# Design review: a minibinder against a putative CoA-binding protein

## The target and its site

The target is a putative CoA-binding protein from Actinomycetota; the sequence used may be one domain of a longer protein.

Target sequence: MDIAQIVRDTKTIAVVGASANPARPSNEVYRYLRATGDYTLYPVNPTITELDGDQAYASLADLPVVPDLVDVFRRTEELPGVLAEVLALPTRPKTLWLQEGLIDEAVAAEARAAGMSVVMDRCLKVEHARLR

The site is mostly loop. P46 and T47 sit in one stretch, with A56 and A58 nearby in sequence. R24, R74 and R75 bring positive charge, E78 and E100 bring negative charge, and F73 offers an aromatic surface.

The binder is a 77-residue minibinder with three helices.

Starting design: MKITKKEFEELIEALDTVVKYGDPDIPPEFLKRIFKKNLGFYLKVYREYKKKGKSKRDFLQYLHDKLLEAYEKEKRR

Co-folded model of the target and the binder:
């Protein structure tokens, strides 16, 4: 599992905790990723109905596809629930990406045991920008 | 004026959703406090949304936006 390989190989990203508030890191990262044109993005947050003209989804189960990567912007105490939603999908995503400040070793261990790559405490925007 | 049990439960569920899935930097206790202070107002808006046929997600978005607005105003003071 190499971060560079994950960034280059990913095609579909669910952004869990996507926000319409431009002051939020999730909004900044969403806008960045959308501007690259490299990814199909799915905002996931029941408190919004759209983001930047893209349909927002209330849950991962509502997505039209199983995403390659689940990019998470949620409170640390909510991470076990996010993993439960991920593992309930018809097939498993390739990557669980926990954004900056999000570390949960038990969640990471469980996701890895299910065959996923796990990145913690890293910003996908920053890692993408390093690789172009 | 009078809130039914079902309406109260639905409003609490909406608040819980905003606490759980909303902006993580806003303290949950702040959201709960402002919601309680303005319960009558949110009940009126909730009833208006139902009358107009708006979805539960439309109301969730409204509620989240109003609670965030309240939080940001208090921060600037």
């Amino acid at each position: 599992m190499d971060i560079a390989q994950i960034v280059r190989d990913t095609k579909t990203i669910a952004v869990v905790g996507a926000s319409a508030n431009p002051a939020r890191p999730s909004n900044e990262v969403y806008r960045y990723l959308r501007a690259t044109g490299d990814y199909t993005l799915y905002p996931v947050n029941p408190t919004i109905t759209e983001l930047d003209g893209d349909q927002a989804y209330a849950s991962l189960a509502d997505l039209p596809v199983v995403p390659d990567l689940v990019d998470v912007f949620r409170r640390t105490e909510e991470l076990p629930g996010v993993l439960a939603e991920v593992l309930a999908l018809p097939t498993r995503p390739k990557t669980l990406w926990l954004q900056e400040g999000l570390i949960d070793e038990a969640v990471a261990a469980e996701a890895r045991a299910a065959g996923m790559s796990v990145v913690m405490d890293r910003c996908l925007k920053v890692e993408h920008a390093r690789l172009r | 004026m009078k809130i039914t049990k079902k309406e109260f439960e639905e409003l609490i569920e909406a608040l819980d959703t905003v606490v759980k899935y909303g902006d993580p930097d806003i303290p949950p206790e702040f959201l709960k406090r402002i919601f309680k202070k303005n319960l009558g107002f949110y009940l009126k808006v909730y009833r208006e949304y139902k009358k107009k046929g708006k979805s539960k997600r439309d109301f969730l978005q409204y509620l989240h936006d109003k609670l965030l607005e309240a939080y940001e105003k208090e921060k600037r003071r």

In the starting design, the end of helix 1 and the loop after it met the target's arginines and P46, while helix 3 covered T47 and A58. The structures are computed, and every effect reported here rests on an interface score from a structure prediction model, not on a measurement. Each design was built on the incumbent, the best design up to that point.

## G22V/Q61Y

The model said G22V/Q61Y weakened the interface with the target, by a plain margin, and the incumbent stood. Binder G22, in the loop after helix 1, had made only slight contact with target T47. Q61, on helix 3, had packed against T47 and hydrogen-bonded to T49, both to its side chain and to its backbone. The model did not settle on a pose for the new pair, so the replacement contacts are unknown. One likely factor is that tyrosine, bulkier than glutamine and without its amide, could not replace those bonds.

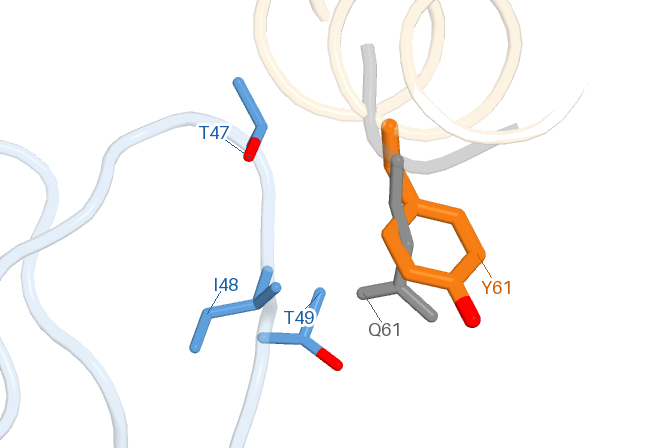
The Q61Y mutation near target residues T47, I48 and T49, with the old side chain in gray, the new one in orange and the target's residues in blue. Dashes in these pictures mark polar contacts in a single prediction; the discussion ignores those that don't recur across predictions.

## Y21N/D23E/P24A/E72D

Binding to the target under Y21N/D23E/P24A/E72D was predicted to be impaired, again plainly, and none of the four was kept. Binder Y21 had packed on target P46 and R74, and D23 had formed a salt bridge with target R24. P24 had contributed a backbone hydrogen bond to R75, and E72 had no steady contact. The new pose was uncertain. Asparagine offers less surface than tyrosine for packing, which may have contributed. D23E preserved the charge, so charge loss does not explain the result.

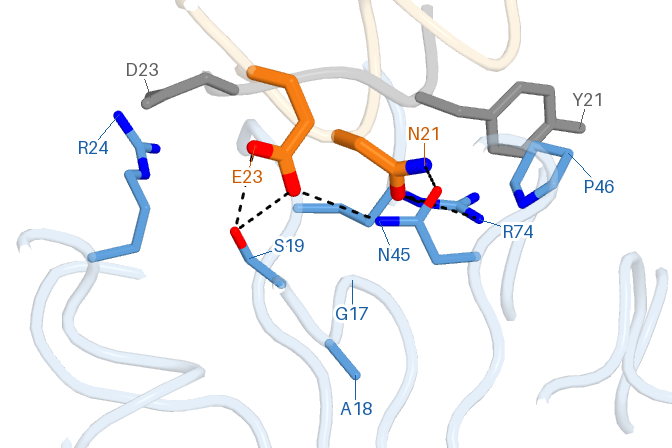
The Y21N and D23E mutations near target residues R24, N45, P46 and R74.

## Y21T/D23W/P24R/P28A

Applied to this binder, Y21T/D23W/P24R/P28A was predicted to be beneficial for binding the target. The gain was plain, and the design became the new incumbent with all four mutations. T21 still packed on P46 and R74, though the backbone bond from this position to N45 was gone. W23 gave up the salt bridge to target R24 but packed on that residue. Binder R24 made the broadest change: it packed on F73, R74, R75 and L102, and its side chain hydrogen-bonded to the backbone of E100. A28 made less contact with R75 than P28 had. The long arginine side chain probably helped by reaching more of the target, but the four mutations were not tested apart.

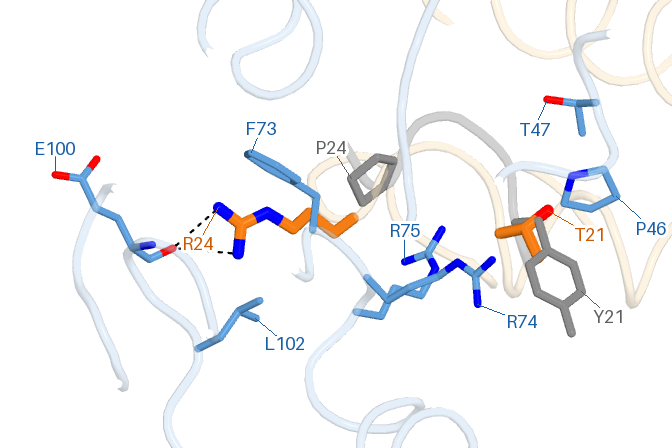
The Y21T and P24R mutations near target residues P46, F73, R74, R75, E100 and L102.

## A28V/L31M/R57K/L68M

The predicted affinity conferred by A28V/L31M/R57K/L68M trailed that of the incumbent by a wide margin, and the design was dropped. The position with most to lose was R57, on helix 3. Its side chain had hydrogen-bonded to the backbone of N45, P46, I48 and A56 and had packed on A58. A28, L31 and L68 had all been marginal contacts. No reliable pose emerged for the variant. Lysine keeps arginine's positive charge but has fewer groups for hydrogen bonding, a plausible part of the loss.

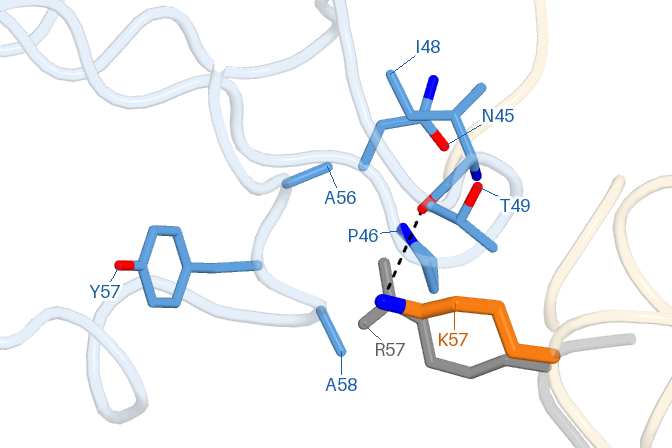
The R57K mutation near target residues N45, P46, I48, A56 and A58.

## G22N/Q61V

The model said G22N/Q61V weakened the interface with the target, a plain loss, so G22 and Q61 stayed. Yet N22 had gained contacts, with a hydrogen bond to target R24 and a backbone hydrogen bond to R75. V61 still packed on T47, as Q61 had. Nearby, W23 moved its packing from target R24 to F73, R74 and L102, and binder R24 lost its packing on R74 and R75. That last loss may have outweighed the gains, though the listed contacts do not settle the matter.

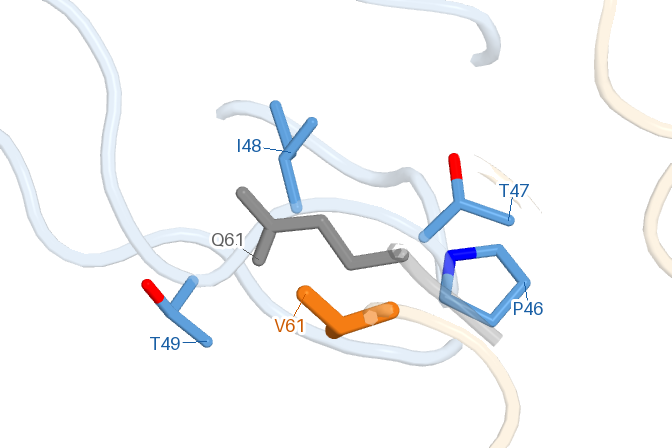
The Q61V mutation near target residues P46, T47, I48 and T49.

## T21Y/R24D/A28V/Q61R

Binding to the target under T21Y/R24D/A28V/Q61R was predicted to be severely impaired, and the incumbent was unchanged. T21Y restored the starting tyrosine at a position that packed on P46 and R74. R24D replaced the arginine that had spanned F73, R74, R75 and L102 and bonded to the backbone of E100. A28 had been a slight contact and Q61 had packed on T47. The variant's pose was not dependable. Aspartate is much shorter than arginine, so lost reach at position 24 is a reasonable suspicion, but not an isolated cause.

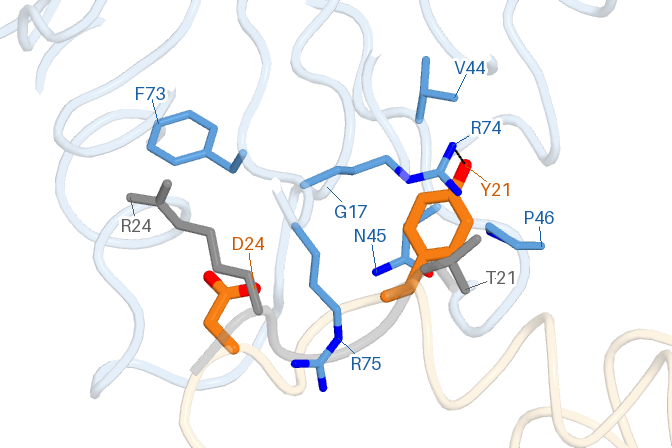
The T21Y and R24D mutations near target residues P46, F73, R74 and R75.

## T21E/R24H/A28Q/R57P

Applied to this binder, T21E/R24H/A28Q/R57P was predicted to be strongly detrimental to binding the target, and it was set aside. The design altered both arginines that had bonded to the target's backbone: R24 at E100, and R57 along N45, P46, I48 and A56. It also changed T21, which had packed on P46 and R74, and the marginal A28. No trustworthy pose was available. Proline cannot make arginine's side-chain hydrogen bonds and tends to disrupt helices, so R57P is a likely contributor.

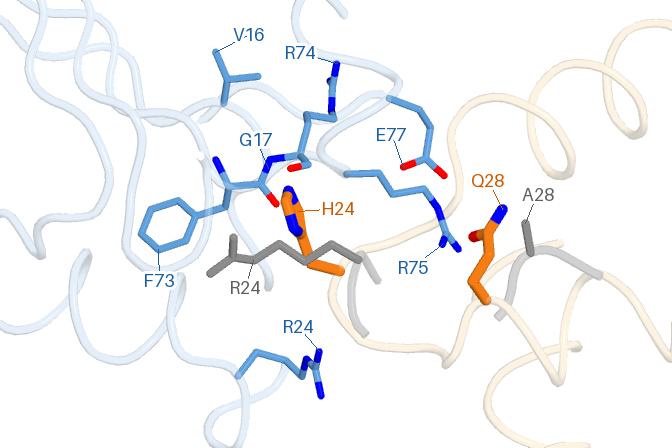
The R24H and A28Q mutations laid onto the earlier design's pose, near target residues R24, F73, R74 and R75.

## Q61V/L68N

The predicted affinity conferred by Q61V/L68N trailed that of the incumbent by a wide margin, and neither mutation was carried forward. V61 packed on T47 and also on I48, slightly more than Q61 had done. N68, on helix 3, made only a faint contact with target R24, where L68 had lightly touched target N21. Binder E72 gained a salt bridge with target R24, while R57 lost its bond to the backbone of N45. These changes are too mixed to explain so large a drop.

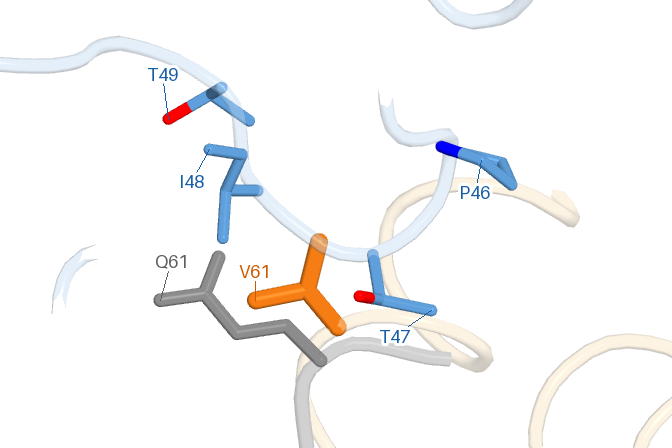
The Q61V mutation near target residues P46, T47, I48 and T49.

## T21Q/L60N

The model said T21Q/L60N greatly weakened the interface with the target, leaving the incumbent in place. Both residues had packed on P46, T21 from helix 1 and L60 from helix 3, and T21 had also packed on R74. The new contacts could not be read with confidence. Replacing leucine with polar asparagine probably suited the contact with proline poorly, though T21Q may have done part or all of the damage.

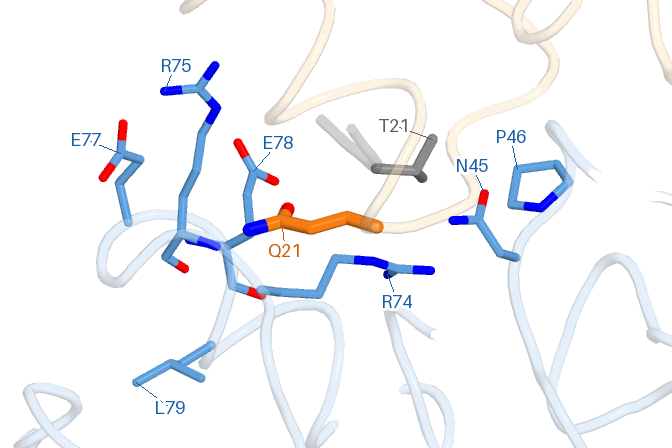
The T21Q mutation laid onto the earlier design's pose, near target residues P46, R74 and E78.

## T17Y/L31W

Binding to the target under T17Y/L31W was predicted to be severely impaired, and the design went no further. T17, on helix 1, had packed on P46, while L31, on helix 2, had only grazed R75. Both replacements are large aromatics, and the model gave no firm placement for either. Excess bulk is one possible explanation, but the contacts cannot show which mutation mattered.

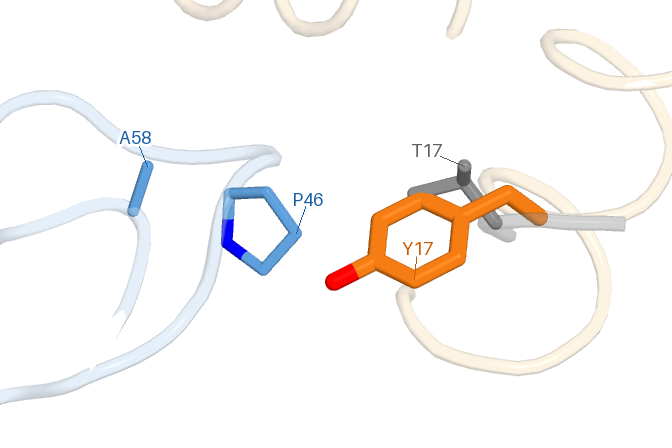
The T17Y mutation near target residues P46 and A58.

## W23D/R24D

Applied to this binder, W23D/R24D was predicted to be strongly detrimental to binding the target, so W23 and R24 were retained. W23 had packed on target R24 and made a backbone bond to R75. Binder R24 had packed on F73, R74, R75 and L102 and bonded to the backbone of E100. The pose of the double mutant was unclear. Two small acidic residues offer far less packing surface than tryptophan and arginine, which probably outweighed any attraction to the target's arginines.

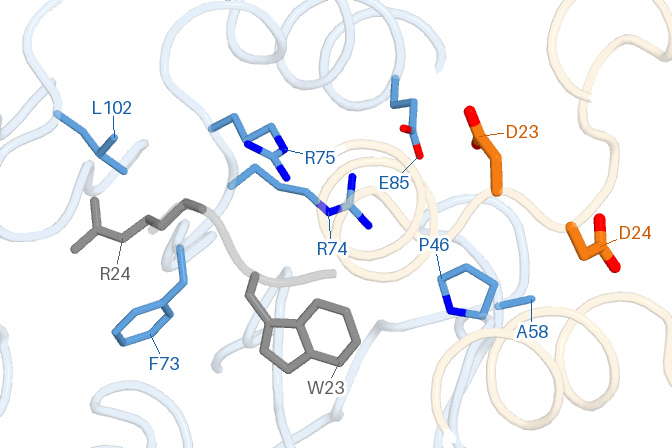
The W23D and R24D mutations laid onto the earlier design's pose, near target residues F73, R74, R75 and L102.

## R24K/L60F

The predicted affinity conferred by R24K/L60F trailed that of the incumbent by a wide margin, and both mutations were discarded. K24 kept the positive charge of the arginine that had contacted F73, R74, R75, L102 and E100. F60 kept a hydrophobic residue where L60 had packed on P46. Without a settled pose, the loss cannot be assigned to either. If R24K contributed, positive charge alone was not enough at that position.

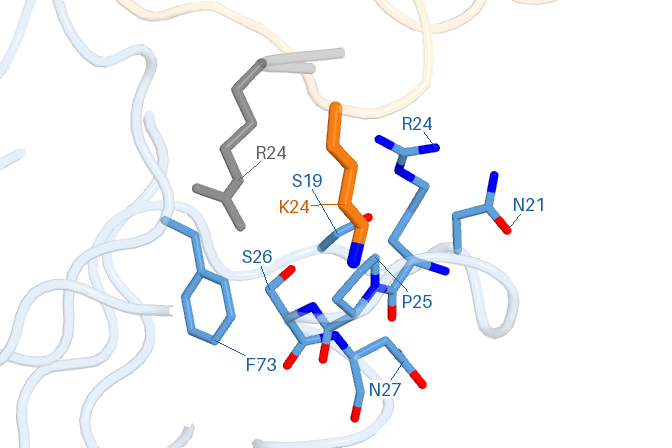
The R24K mutation laid onto the earlier design's pose, near target residues R24, P25 and F73.

## T21Q/R24F

The model said T21Q/R24F greatly weakened the interface with the target, and the incumbent remained. T21 had packed on P46 and R74. Binder R24 had combined packing on F73, R74, R75 and L102 with a side-chain bond to the backbone of E100. The variant's contacts were not resolved. Phenylalanine can pack but cannot make that side-chain hydrogen bond, a plausible cost here, although T21Q changed at the same time.

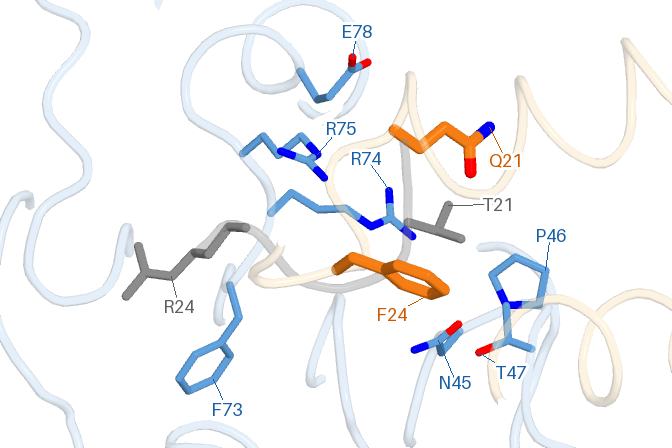
The T21Q and R24F mutations laid onto the earlier design's pose, near target residues P46, F73, R74 and R75.

## V19M/R24L/R57Q/L68F

Binding to the target under V19M/R24L/R57Q/L68F was predicted to be severely impaired, and nothing was carried forward. V19 had bonded to R75 through its backbone, and L68 had scarcely met target N21. The heavier contacts belonged to binder R24 and to R57, which had bonded to the backbone of N45, P46, I48 and A56. The model offered no dependable pose. Losing two arginines that each hydrogen-bonded to the target probably hurt, but their shares cannot be separated.

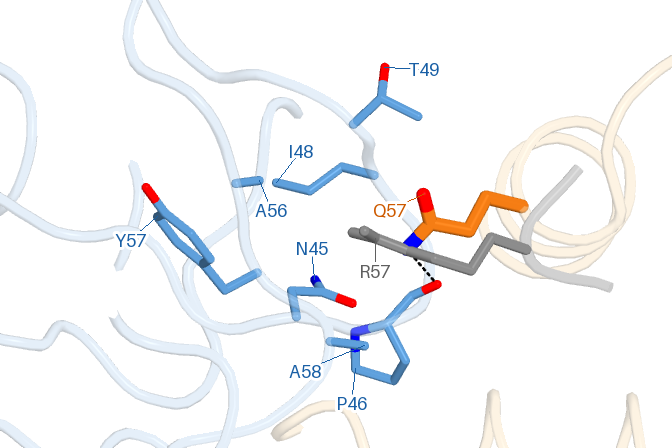
The R57Q mutation near target residues N45, P46, I48, A56 and A58.

## G22N/L68N

Applied to this binder, G22N/L68N was predicted to be highly beneficial for binding the target. The gain was large, and both mutations entered the new incumbent. G22 had made no steady contact and L68 only a slight one with target N21. Now N22 and N68 each hydrogen-bonded to target R24, and N22 added a backbone bond to R75. W23 packed on P25, F73 and R74 as well as target R24, but lost its backbone bond to R75. Binder R24 gave up its packing on R74 and R75. Two polar side chains bonding to one target arginine is the likeliest reason for the gain.

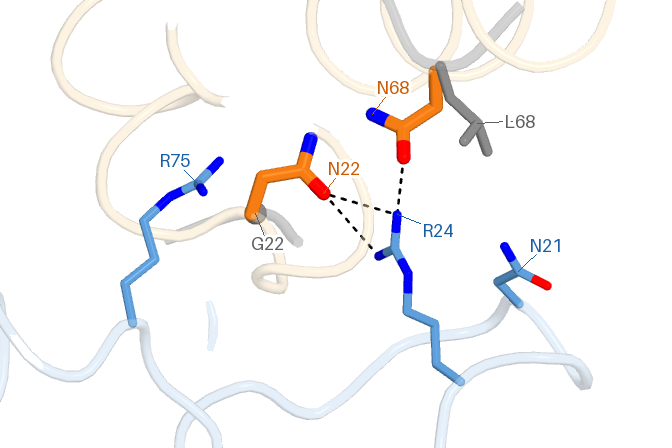
The G22N and L68N mutations near target residues N21, R24 and R75.

## D25M/L60R

The predicted affinity conferred by D25M/L60R trailed that of the incumbent by a wide margin, and the design was rejected. D25, in the loop, had packed on target R24 and formed a salt bridge with it. L60 had been only lightly in contact with P46 and T47. The new pose was not reliable. Methionine has no charge to replace aspartate's, so loss of the salt bridge is a reasonable partial explanation.

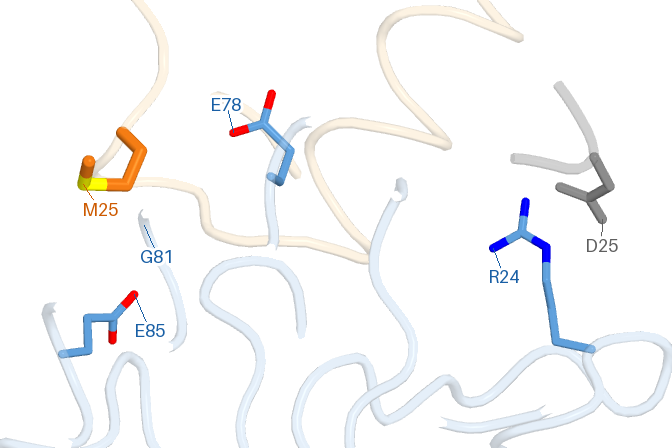
The D25M mutation laid onto the earlier design's pose, near target residues R24, E78 and E85.

## V19Y/K20Y/R24N/H64I

The model said V19Y/K20Y/R24N/H64I greatly weakened the interface with the target, and all four original residues were kept. V19 had made a backbone bond to R75, K20 had packed on E78, binder R24 had bonded to the backbone of E100, and H64 had packed on T47. No clear pose replaced them. K20Y removed a positive charge beside an acidic residue, which may have contributed among the four changes.

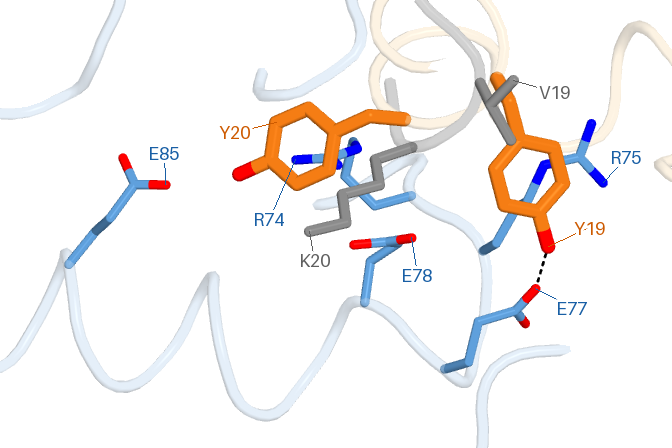
The V19Y and K20Y mutations near target residues R74, R75, E77 and E78.

## W23L/I26V/P27K/Q61M

Binding to the target under W23L/I26V/P27K/Q61M was predicted to be severely impaired, so the incumbent held. W23 had packed on target R24, P25, F73 and R74. I26 had made a backbone bond to R75, P27 had touched R75 lightly, and Q61 had packed on T47. The variant's contacts remained uncertain. Leucine is smaller than tryptophan and not aromatic, so reduced packing at position 23 is a plausible part of the loss.

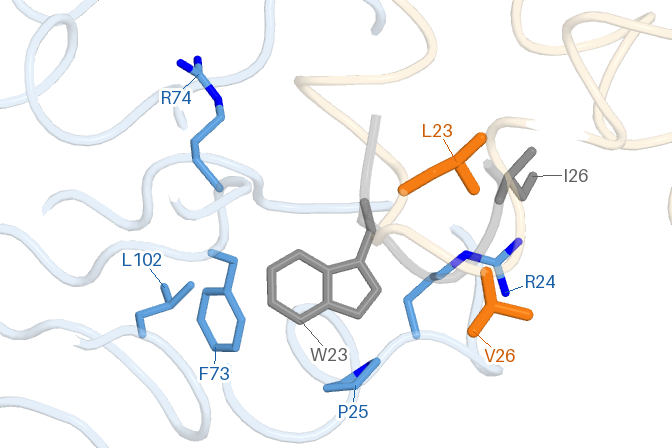
The W23L and I26V mutations near target residues R24, P25, F73 and R74.

## The final design

The best design overall was the one that added G22N/L68N to Y21T/D23W/P24R/P28A. It was predicted to be far better than the starting design, with a confidently modelled interface.

Final design: MKITKKEFEELIEALDTVVKTNWRDIPAEFLKRIFKKNLGFYLKVYREYKKKGKSKRDFLQYLHDKLNEAYEKEKRR

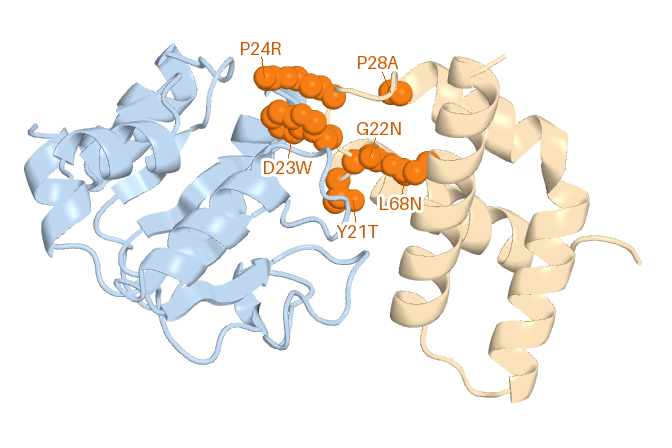
The whole final complex, with the target in pale blue, the binder in pale orange and the side chains that differ from the start as orange spheres.

## What this target wants from a binder

The predictions favor meeting target R24 with several polar or acidic groups. In the final design, N22 and N68 hydrogen-bonded to it and D25 formed a salt bridge. The two asparagines gained together; each had failed when paired with Q61V instead. That points to Q61V as a possible fault, or to the asparagines needing each other, and no design separated the two.

At position 23, the predictions favor a large aromatic that can lie against target R24, P25, F73 and R74. Aspartate and leucine both lost after tryptophan was in place, though always alongside other mutations. At position 24, arginine is favored: aspartate, histidine, lysine, phenylalanine, leucine and asparagine all appeared in losing designs. None was tested alone, but it is prudent to keep both arginine's length and its hydrogen bonding.

On helix 3, R57 is best left alone, since its side chain bonded to the target's backbone and designs with lysine, proline or glutamine there all lost. Q61 also looks worth keeping beside T47, where tyrosine, valine, arginine and methionine brought no gain. Near P46, the predictions favor modest residues, T17 and T21, with L60 left in place. Position 21 is less certain, because tyrosine served the starting design but came back only in a losing combination.

The main things to avoid are trading away binder R24 or R57, stripping the acid from position 25, and changing several contact residues at once. The last makes a loss hard to interpret. Testing G22N, L68N and Q61V singly would resolve the most useful open question.